# A nanobody against a DUF2693 domain-containing protein

Our starting design was a nanobody with all three of its binding loops resting on a largely helical face of a DUF2693 domain-containing protein. Every structure and binding outcome here was computed, and none was measured.

Target: MKRTDLSIIMRTAWQMCRATGVTFAECLHKAWQVFKLKIKMRAGIVQFFYLKSSTGELRQAFGTLKDDLCPETKGDDRKPNKHLVTYYDTVAEGWRSFRMFNFVKVI

Starting design: EVKLVESGGGLVQPGGSLRLSCAASGSIFGFFVMGWYRQTPGKQRDLVADIFPFDITRYGDSVKGRFTISRDNTKNTVYLQMNSLKPEDTAVYYCYGEDISGNEYWGQGTQVTVSS

The predicted pose of the binder on its target:
Amino acid sequence: MKRTDLSIIMRTAWQMCRATGVTFAECLHKAWQVFKLKIKMRAGIVQFFYLKSSTGELRQAFGTLKDDLCPETKGDDRKPNKHLVTYYDTVAEGWRSFRMFNFVKVI
Amino acid sequence: EVKLVESGGGLVQPGGSLRLSCAASGSIFGFFVMGWYRQTPGKQRDLVADIFPFDITRYGDSVKGRFTISRDNTKNTVYLQMNSLKPEDTAVYYCYGEDISGNEYWGQGTQVTVSS
Repeated sequence: MKRTDLSIIMRTAWQMCRATGVTFAECLHKAWQVFKLKIKMRAGIVQFFYLKSSTGELRQAFGTLKDDLCPETKGDDRKPNKHLVTYYDTVAEGWRSFRMFNFVKVI
Repeated sequence: EVKLVESGGGLVQPGGSLRLSCAASGSIFGFFVMGWYRQTPGKQRDLVADIFPFDITRYGDSVKGRFTISRDNTKNTVYLQMNSLKPEDTAVYYCYGEDISGNEYWGQGTQVTVSS
């Protein structure tokens, strides 16, 4: 395991724990799930589910972070919002974000 | 090729104890998380416990305080100590692991039966 990957996951979990009040162990699990999702999205289109923060309703997404599948954007990937996951939704044909803790699963 | 092999299952009376072992055929240094899931017929696999780097552990609500997960990196083995067993703990217990690349590895499962 690379130390950089471990550090990112642990820091993400800590930030999530402070923001939600959920135990560090549960936040670490969620941070790990999101880390894996981002790896998969950099490789292609991923089907996954999350809860919308406004309604609590489940959303199915077909999202990607692969460079050649995303429209060119500037500054968007520099946002340091540690609470959000941003992805290009291939069905909606646009960028979307969700709260990292609301991630449910990958298909 | 990494293989996970469970052992230690069996029949036990309510209130009894069992210790499950999961031996990896390769090094466990490549795993970010290892753990145990259990399954009863007709249901999805449920988390029992998992263990992350620095021995950070997570438990399912129904087993908190009764089960303890641990590991021995020198033996490439993960343990599940199960105390105060109840009939509802009856299931097939699966060892599993995830490497940093997201690859999942599952054992064949070991039956635990809690019955008088």

Numbering runs sequentially along each chain, rather than by an antibody scheme.

The target's Trp32 sat in the middle, surrounded by the binder's Phe32 and Val33 from CDR1, Phe52 from CDR2, and Glu98 and Ile100 from CDR3. The binder's Ile56 lay against the target's Phe24, Ala25 and Leu28. Each mutant was built on the best design so far, which we will call the working design.

## R58K

We began in CDR2, where the binder's Arg58 lay against the target's Ala25, formed a salt bridge with Glu26 and hydrogen-bonded to His29. Given R58K, the model expected diminished binding. It could not place the mutant confidently. Lysine keeps the charge, but probably cannot bridge both polar partners as arginine's broad tip does.

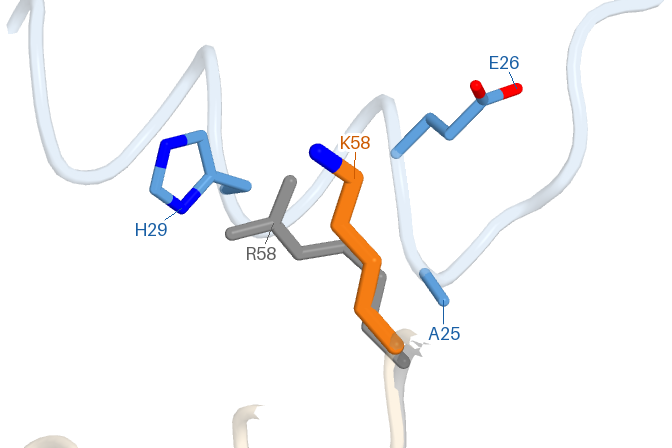
R58K beside the target's Ala25, Glu26 and His29, with the old side chain gray, the new one orange and target residues blue. Each close-up shows one of several predicted models, with close polar atoms joined by dashes; the text follows the consensus of the predictions, so the two can differ.

## F54I and E98R

The binder's Phe54 touched the target's Leu6 and Met10, while its Glu98 hydrogen-bonded to the target's Trp32 and paired with Lys36. With both changes made, the predicted grip was looser than the working design's. No reliable pose emerged. Arginine might repel that lysine, but either change could be responsible.

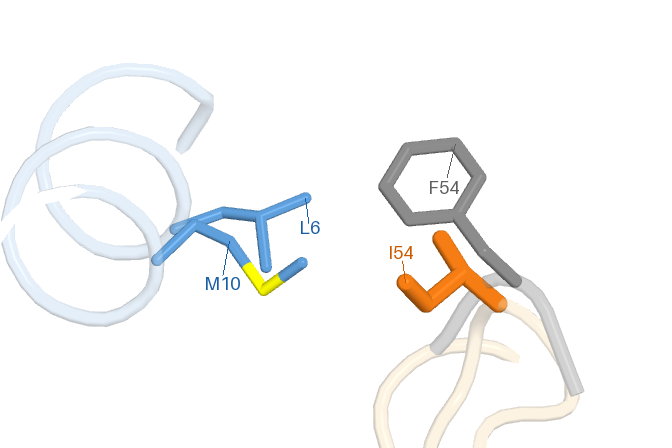
F54I, laid onto the earlier design's pose, near the target's Leu6 and Met10.

## R58L

Next, leucine replaced the binder arginine that engaged the target's Ala25, Glu26 and His29. So, R58L versus the working design: the mutant was predicted to bind more weakly. Its placement was uncertain. Leucine offers neither charge nor hydrogen bonds, so arginine's polar tip again seemed important.

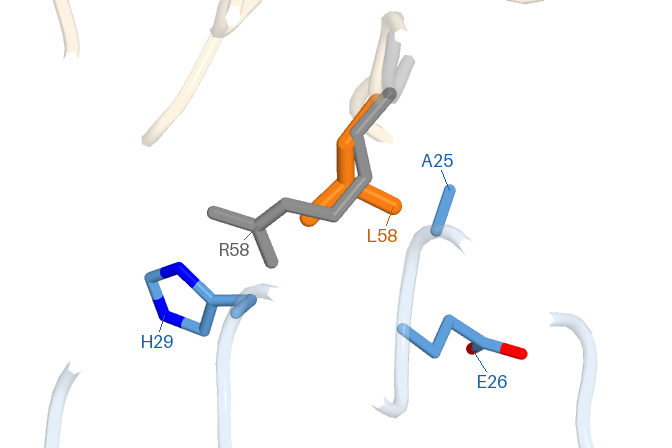
R58L with the target's Ala25, Glu26 and His29.

## D99E

In CDR3, the binder's Asp99 only grazed the target's Trp32. Given the longer glutamate, the model expected reduced binding. It settled on no clear pose, and so faint an original contact does not explain the loss.

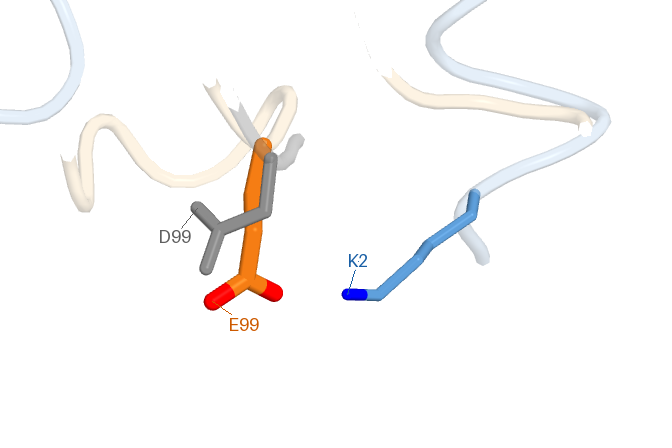
D99E near the target's Lys2.

## F32H

The binder's Phe32 nestled among the target's Met1, Leu6, Ile9 and Trp32. Once it became histidine, the modelled hold was looser. The mutant's position was doubtful; a smaller, more polar ring probably suits this greasy patch poorly.

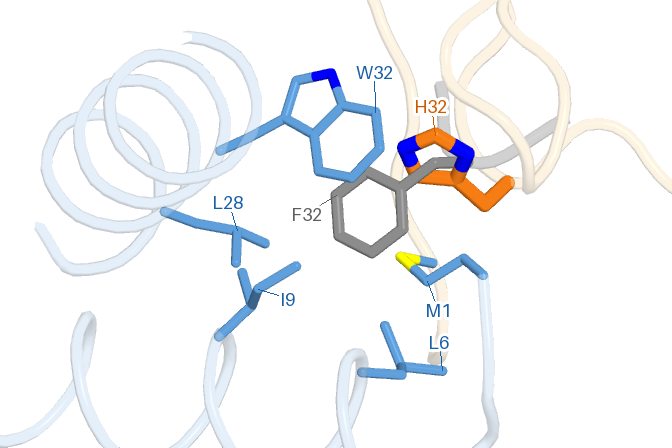
F32H among the target's Met1, Leu6, Ile9, Leu28 and Trp32.

## D50Q and F52T

In CDR2, the binder's Asp50 brushed the target's His29, and its Phe52 lay against the target's Leu28, His29 and Trp32. Against the working design, this double mutant was predicted to bind more weakly. It had no dependable pose. Losing the aromatic ring is a plausible cause, though we cannot separate the changes.

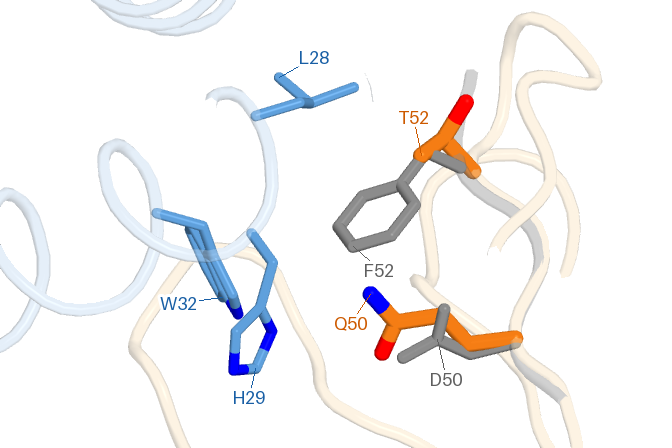
F52T and D50Q, laid onto the earlier design's pose, by the target's Leu28, His29 and Trp32.

## G102V

The binder's Gly102, in CDR3, scarcely reached the target's Lys36. Given valine, the model expected greatly improved binding, and this became the working design.

Val102 packed against the target's Lys36, Ile39 and Lys40. Elsewhere, the binder's Phe32 gained contact with the target's Leu28, and its Ile100 with the target's Phe35. Lysines have long hydrocarbon stems, so valine probably covered a nonpolar surface that glycine had left bare.

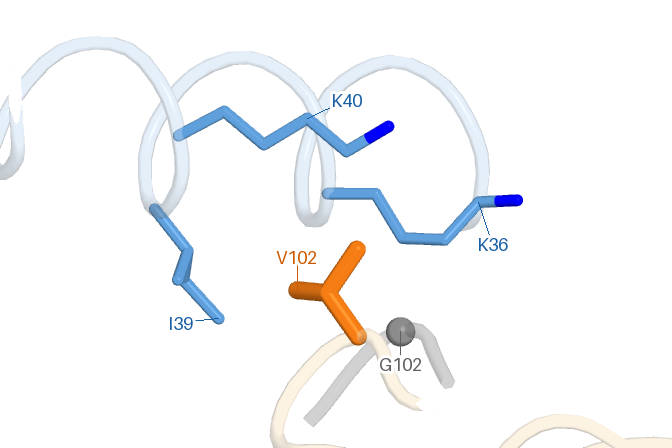
G102V with the target's Lys36, Ile39 and Lys40.

## F54S

The binder's Phe54 now rested on the target's Met10. Once it became serine, the predicted grip was far looser than the working design's. The model could not position this mutant with confidence. A small polar side chain presumably left the methionine uncovered.

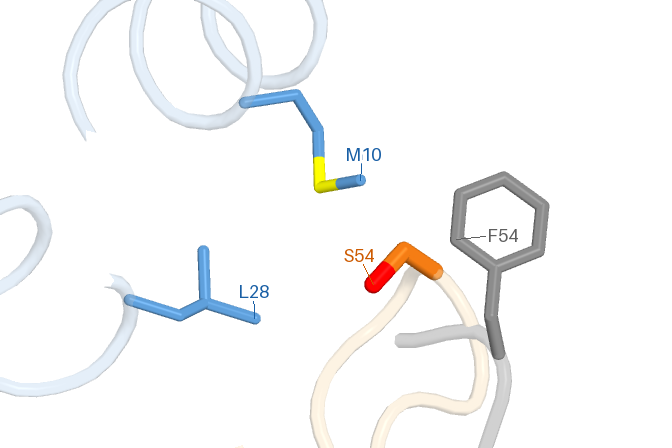
F54S near the target's Met10 and Leu28.

## P53K

Next door, the binder's Pro53 touched the target's Leu6. So, P53K versus the working design: the mutant was computed to bind far more weakly.

Lysine hardly reached that leucine, and the pose shifted. The binder's Phe32 lost the target's Met1, and its Phe52 lost the target's Trp32. A flexible, charged side chain probably fits badly at this hydrophobic spot.

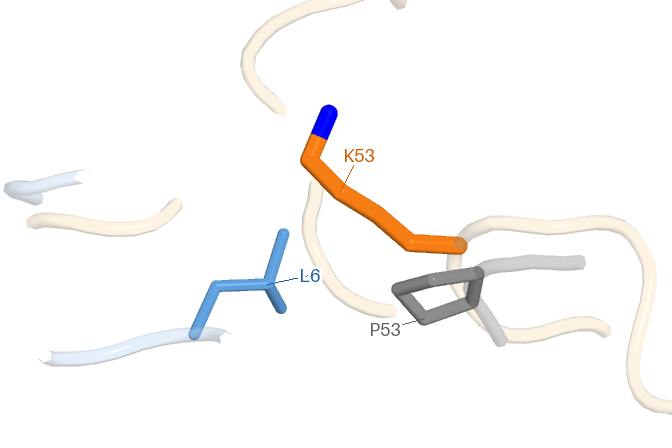
P53K beside the target's Leu6.

## V102T

The binder's Val102 lay against the target's Lys36, Ile39 and Lys40. Given threonine, the model expected sharply diminished binding. No trustworthy pose remained. Threonine has nearly valine's shape, with a hydroxyl replacing a methyl, which suggests that nonpolar character mattered here.

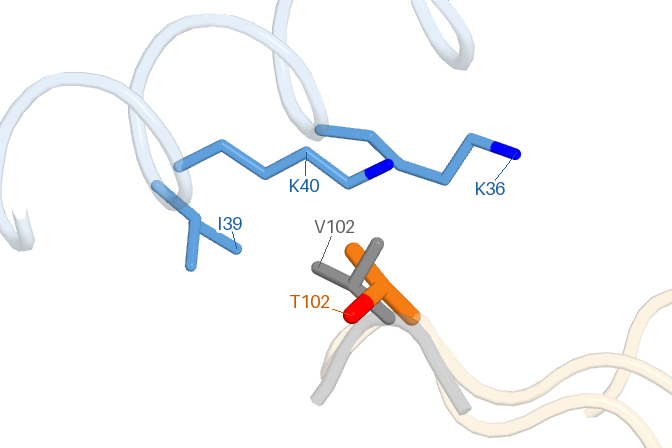
V102T with the target's Lys36, Ile39 and Lys40.

## V33I

In CDR1, the binder's Val33 touched the target's Trp32. With isoleucine in its place, the predicted hold was looser. Isoleucine kept that contact, but the binder's Phe52 lost its own with the tryptophan. Perhaps the extra carbon crowded the neighboring side chains.

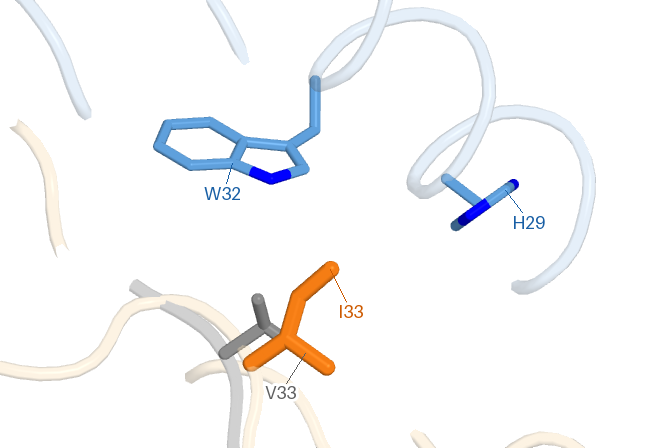
V33I near the target's His29 and Trp32.

## F52Y and P53I

The binder's Phe52 lay against the target's Leu28, His29 and Trp32, and its Pro53 against the target's Leu6. Compared with the working design, the double mutant was predicted to bind more tightly, and we carried both changes forward.

Tyr52 kept the ring's contacts and added a hydrogen bond to the target's His29, while Ile53 still touched Leu6. The binder's Val33 and Ile100 eased off the target's Trp32, and Ile100 also left Phe35. The hydrogen bond may explain the gain, but neither change was tested alone.

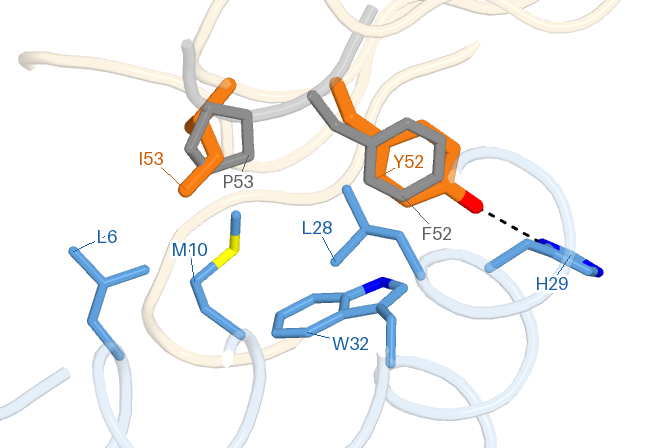
F52Y and P53I with the target's Leu6, Met10, Leu28, His29 and Trp32.

## E98D

The binder's Glu98 hydrogen-bonded to the target's Trp32 and formed a salt bridge with Lys36. Given the shorter aspartate, the model expected improved binding, and this became the working design.

Asp98 kept both interactions and also packed against the tryptophan. The binder's Val102 reached the target's Phe35, and its Glu104 gained salt bridges to the target's Lys36 and Lys40. The shorter acid may have let CDR3 settle closer.

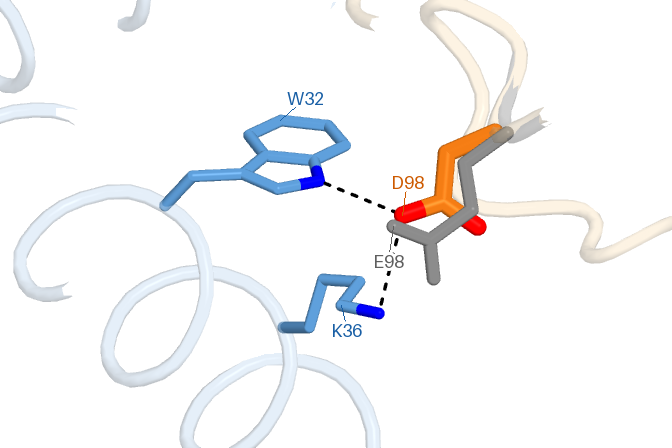
E98D with the target's Trp32 and Lys36.

## F32W and R58T

The binder's Phe32 sat among the target's Met1, Ile9, Leu28 and Trp32, and its Arg58 still engaged the target's Ala25, Glu26 and His29. With both changes made, the modelled grip was far looser. The pose was unresolved. Threonine cannot form arginine's salt bridge and tryptophan may be too bulky, so either could have contributed.

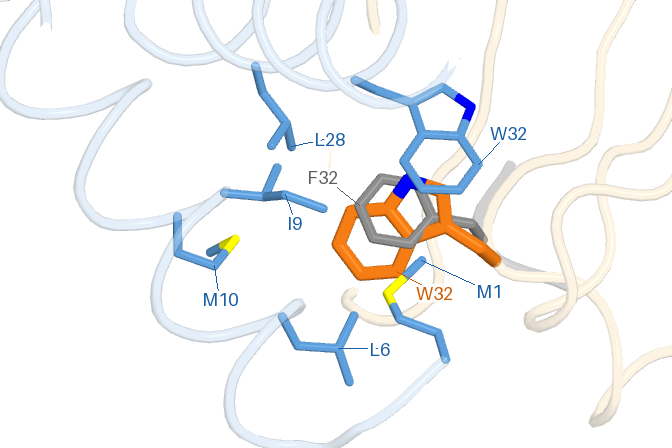
F32W among the target's Met1, Leu6, Ile9, Met10, Leu28 and Trp32.

## V33I in a new setting

By now the binder's Val33 only skimmed the target's Trp32. So, V33I versus this working design: the mutant was predicted to bind more weakly. Isoleucine made equally faint contact, leaving no clear explanation.

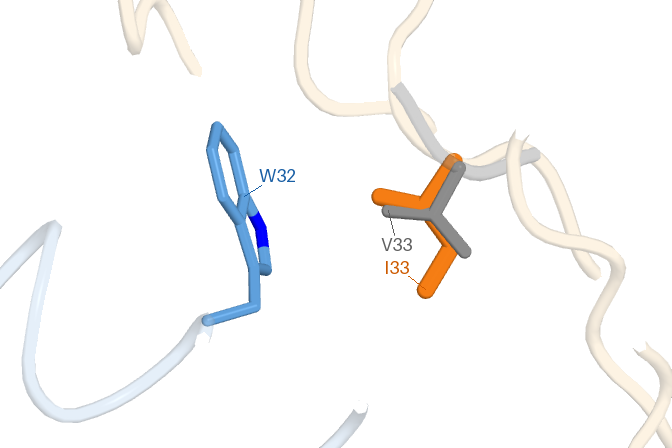
V33I beside the target's Trp32.

## F32W and F54W

The binder's Phe32 touched the target's Met1, Ile9, Leu28 and Trp32, and its Phe54 touched the target's Met10. Given tryptophan at both positions, the model expected greatly diminished binding. It found no convincing pose. The larger rings may not fit, though neither was tried separately.

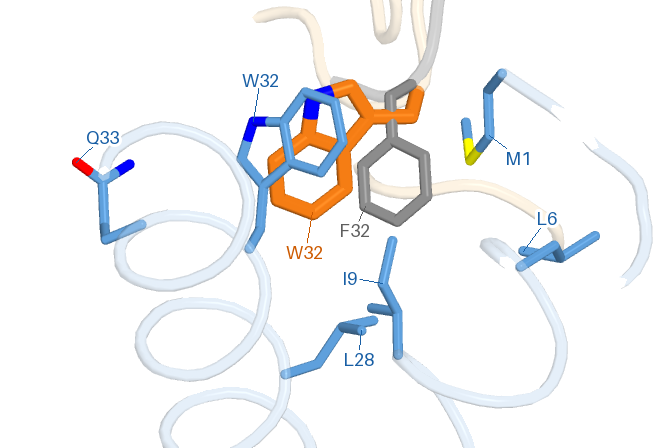
F32W, laid onto the earlier design's pose, with the target's Met1, Leu6, Ile9, Leu28, Trp32 and Gln33.

## What this target wants

The best design carried F52Y, P53I, E98D and G102V. It was predicted to bind far better than the start, with a confidently modelled interface.

Final design: EVKLVESGGGLVQPGGSLRLSCAASGSIFGFFVMGWYRQTPGKQRDLVADIYIFDITRYGDSVKGRFTISRDNTKNTVYLQMNSLKPEDTAVYYCYGDDISVNEYWGQGTQVTVSS

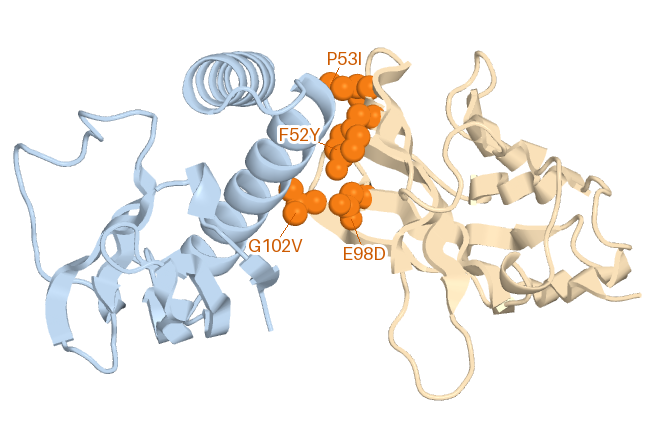
The final complex, with the target pale blue, the binder pale orange and side chains that differ from the start as orange spheres.

Over the target's hydrophobic patch, from Met1, Ile9 and Met10 across to Phe24, Leu28 and Trp32, the predictions favored nonpolar binder side chains: Phe32, Phe54 and Ile56. They also favored the binder's Tyr52, together with Ile53, with the tyrosine hydrogen-bonding to the target's His29. Binder position 58 did best with arginine, which engaged the target's Glu26 and His29.

Around the target's Lys36, the predictions favored both charge and packing. The binder's Asp98 and Glu104 supplied salt bridges, its Tyr96 a hydrogen bond, and its Val102, the largest predicted gain, nonpolar cover extending to the target's Phe35.

On the binder, the predictions argued against the polar replacements tried at 32, 53, 54 and 102, against giving up Arg58, and against lengthening Val33 or Asp99. Tryptophan at 32 or 54 also looked unpromising, though it appeared only in double mutants.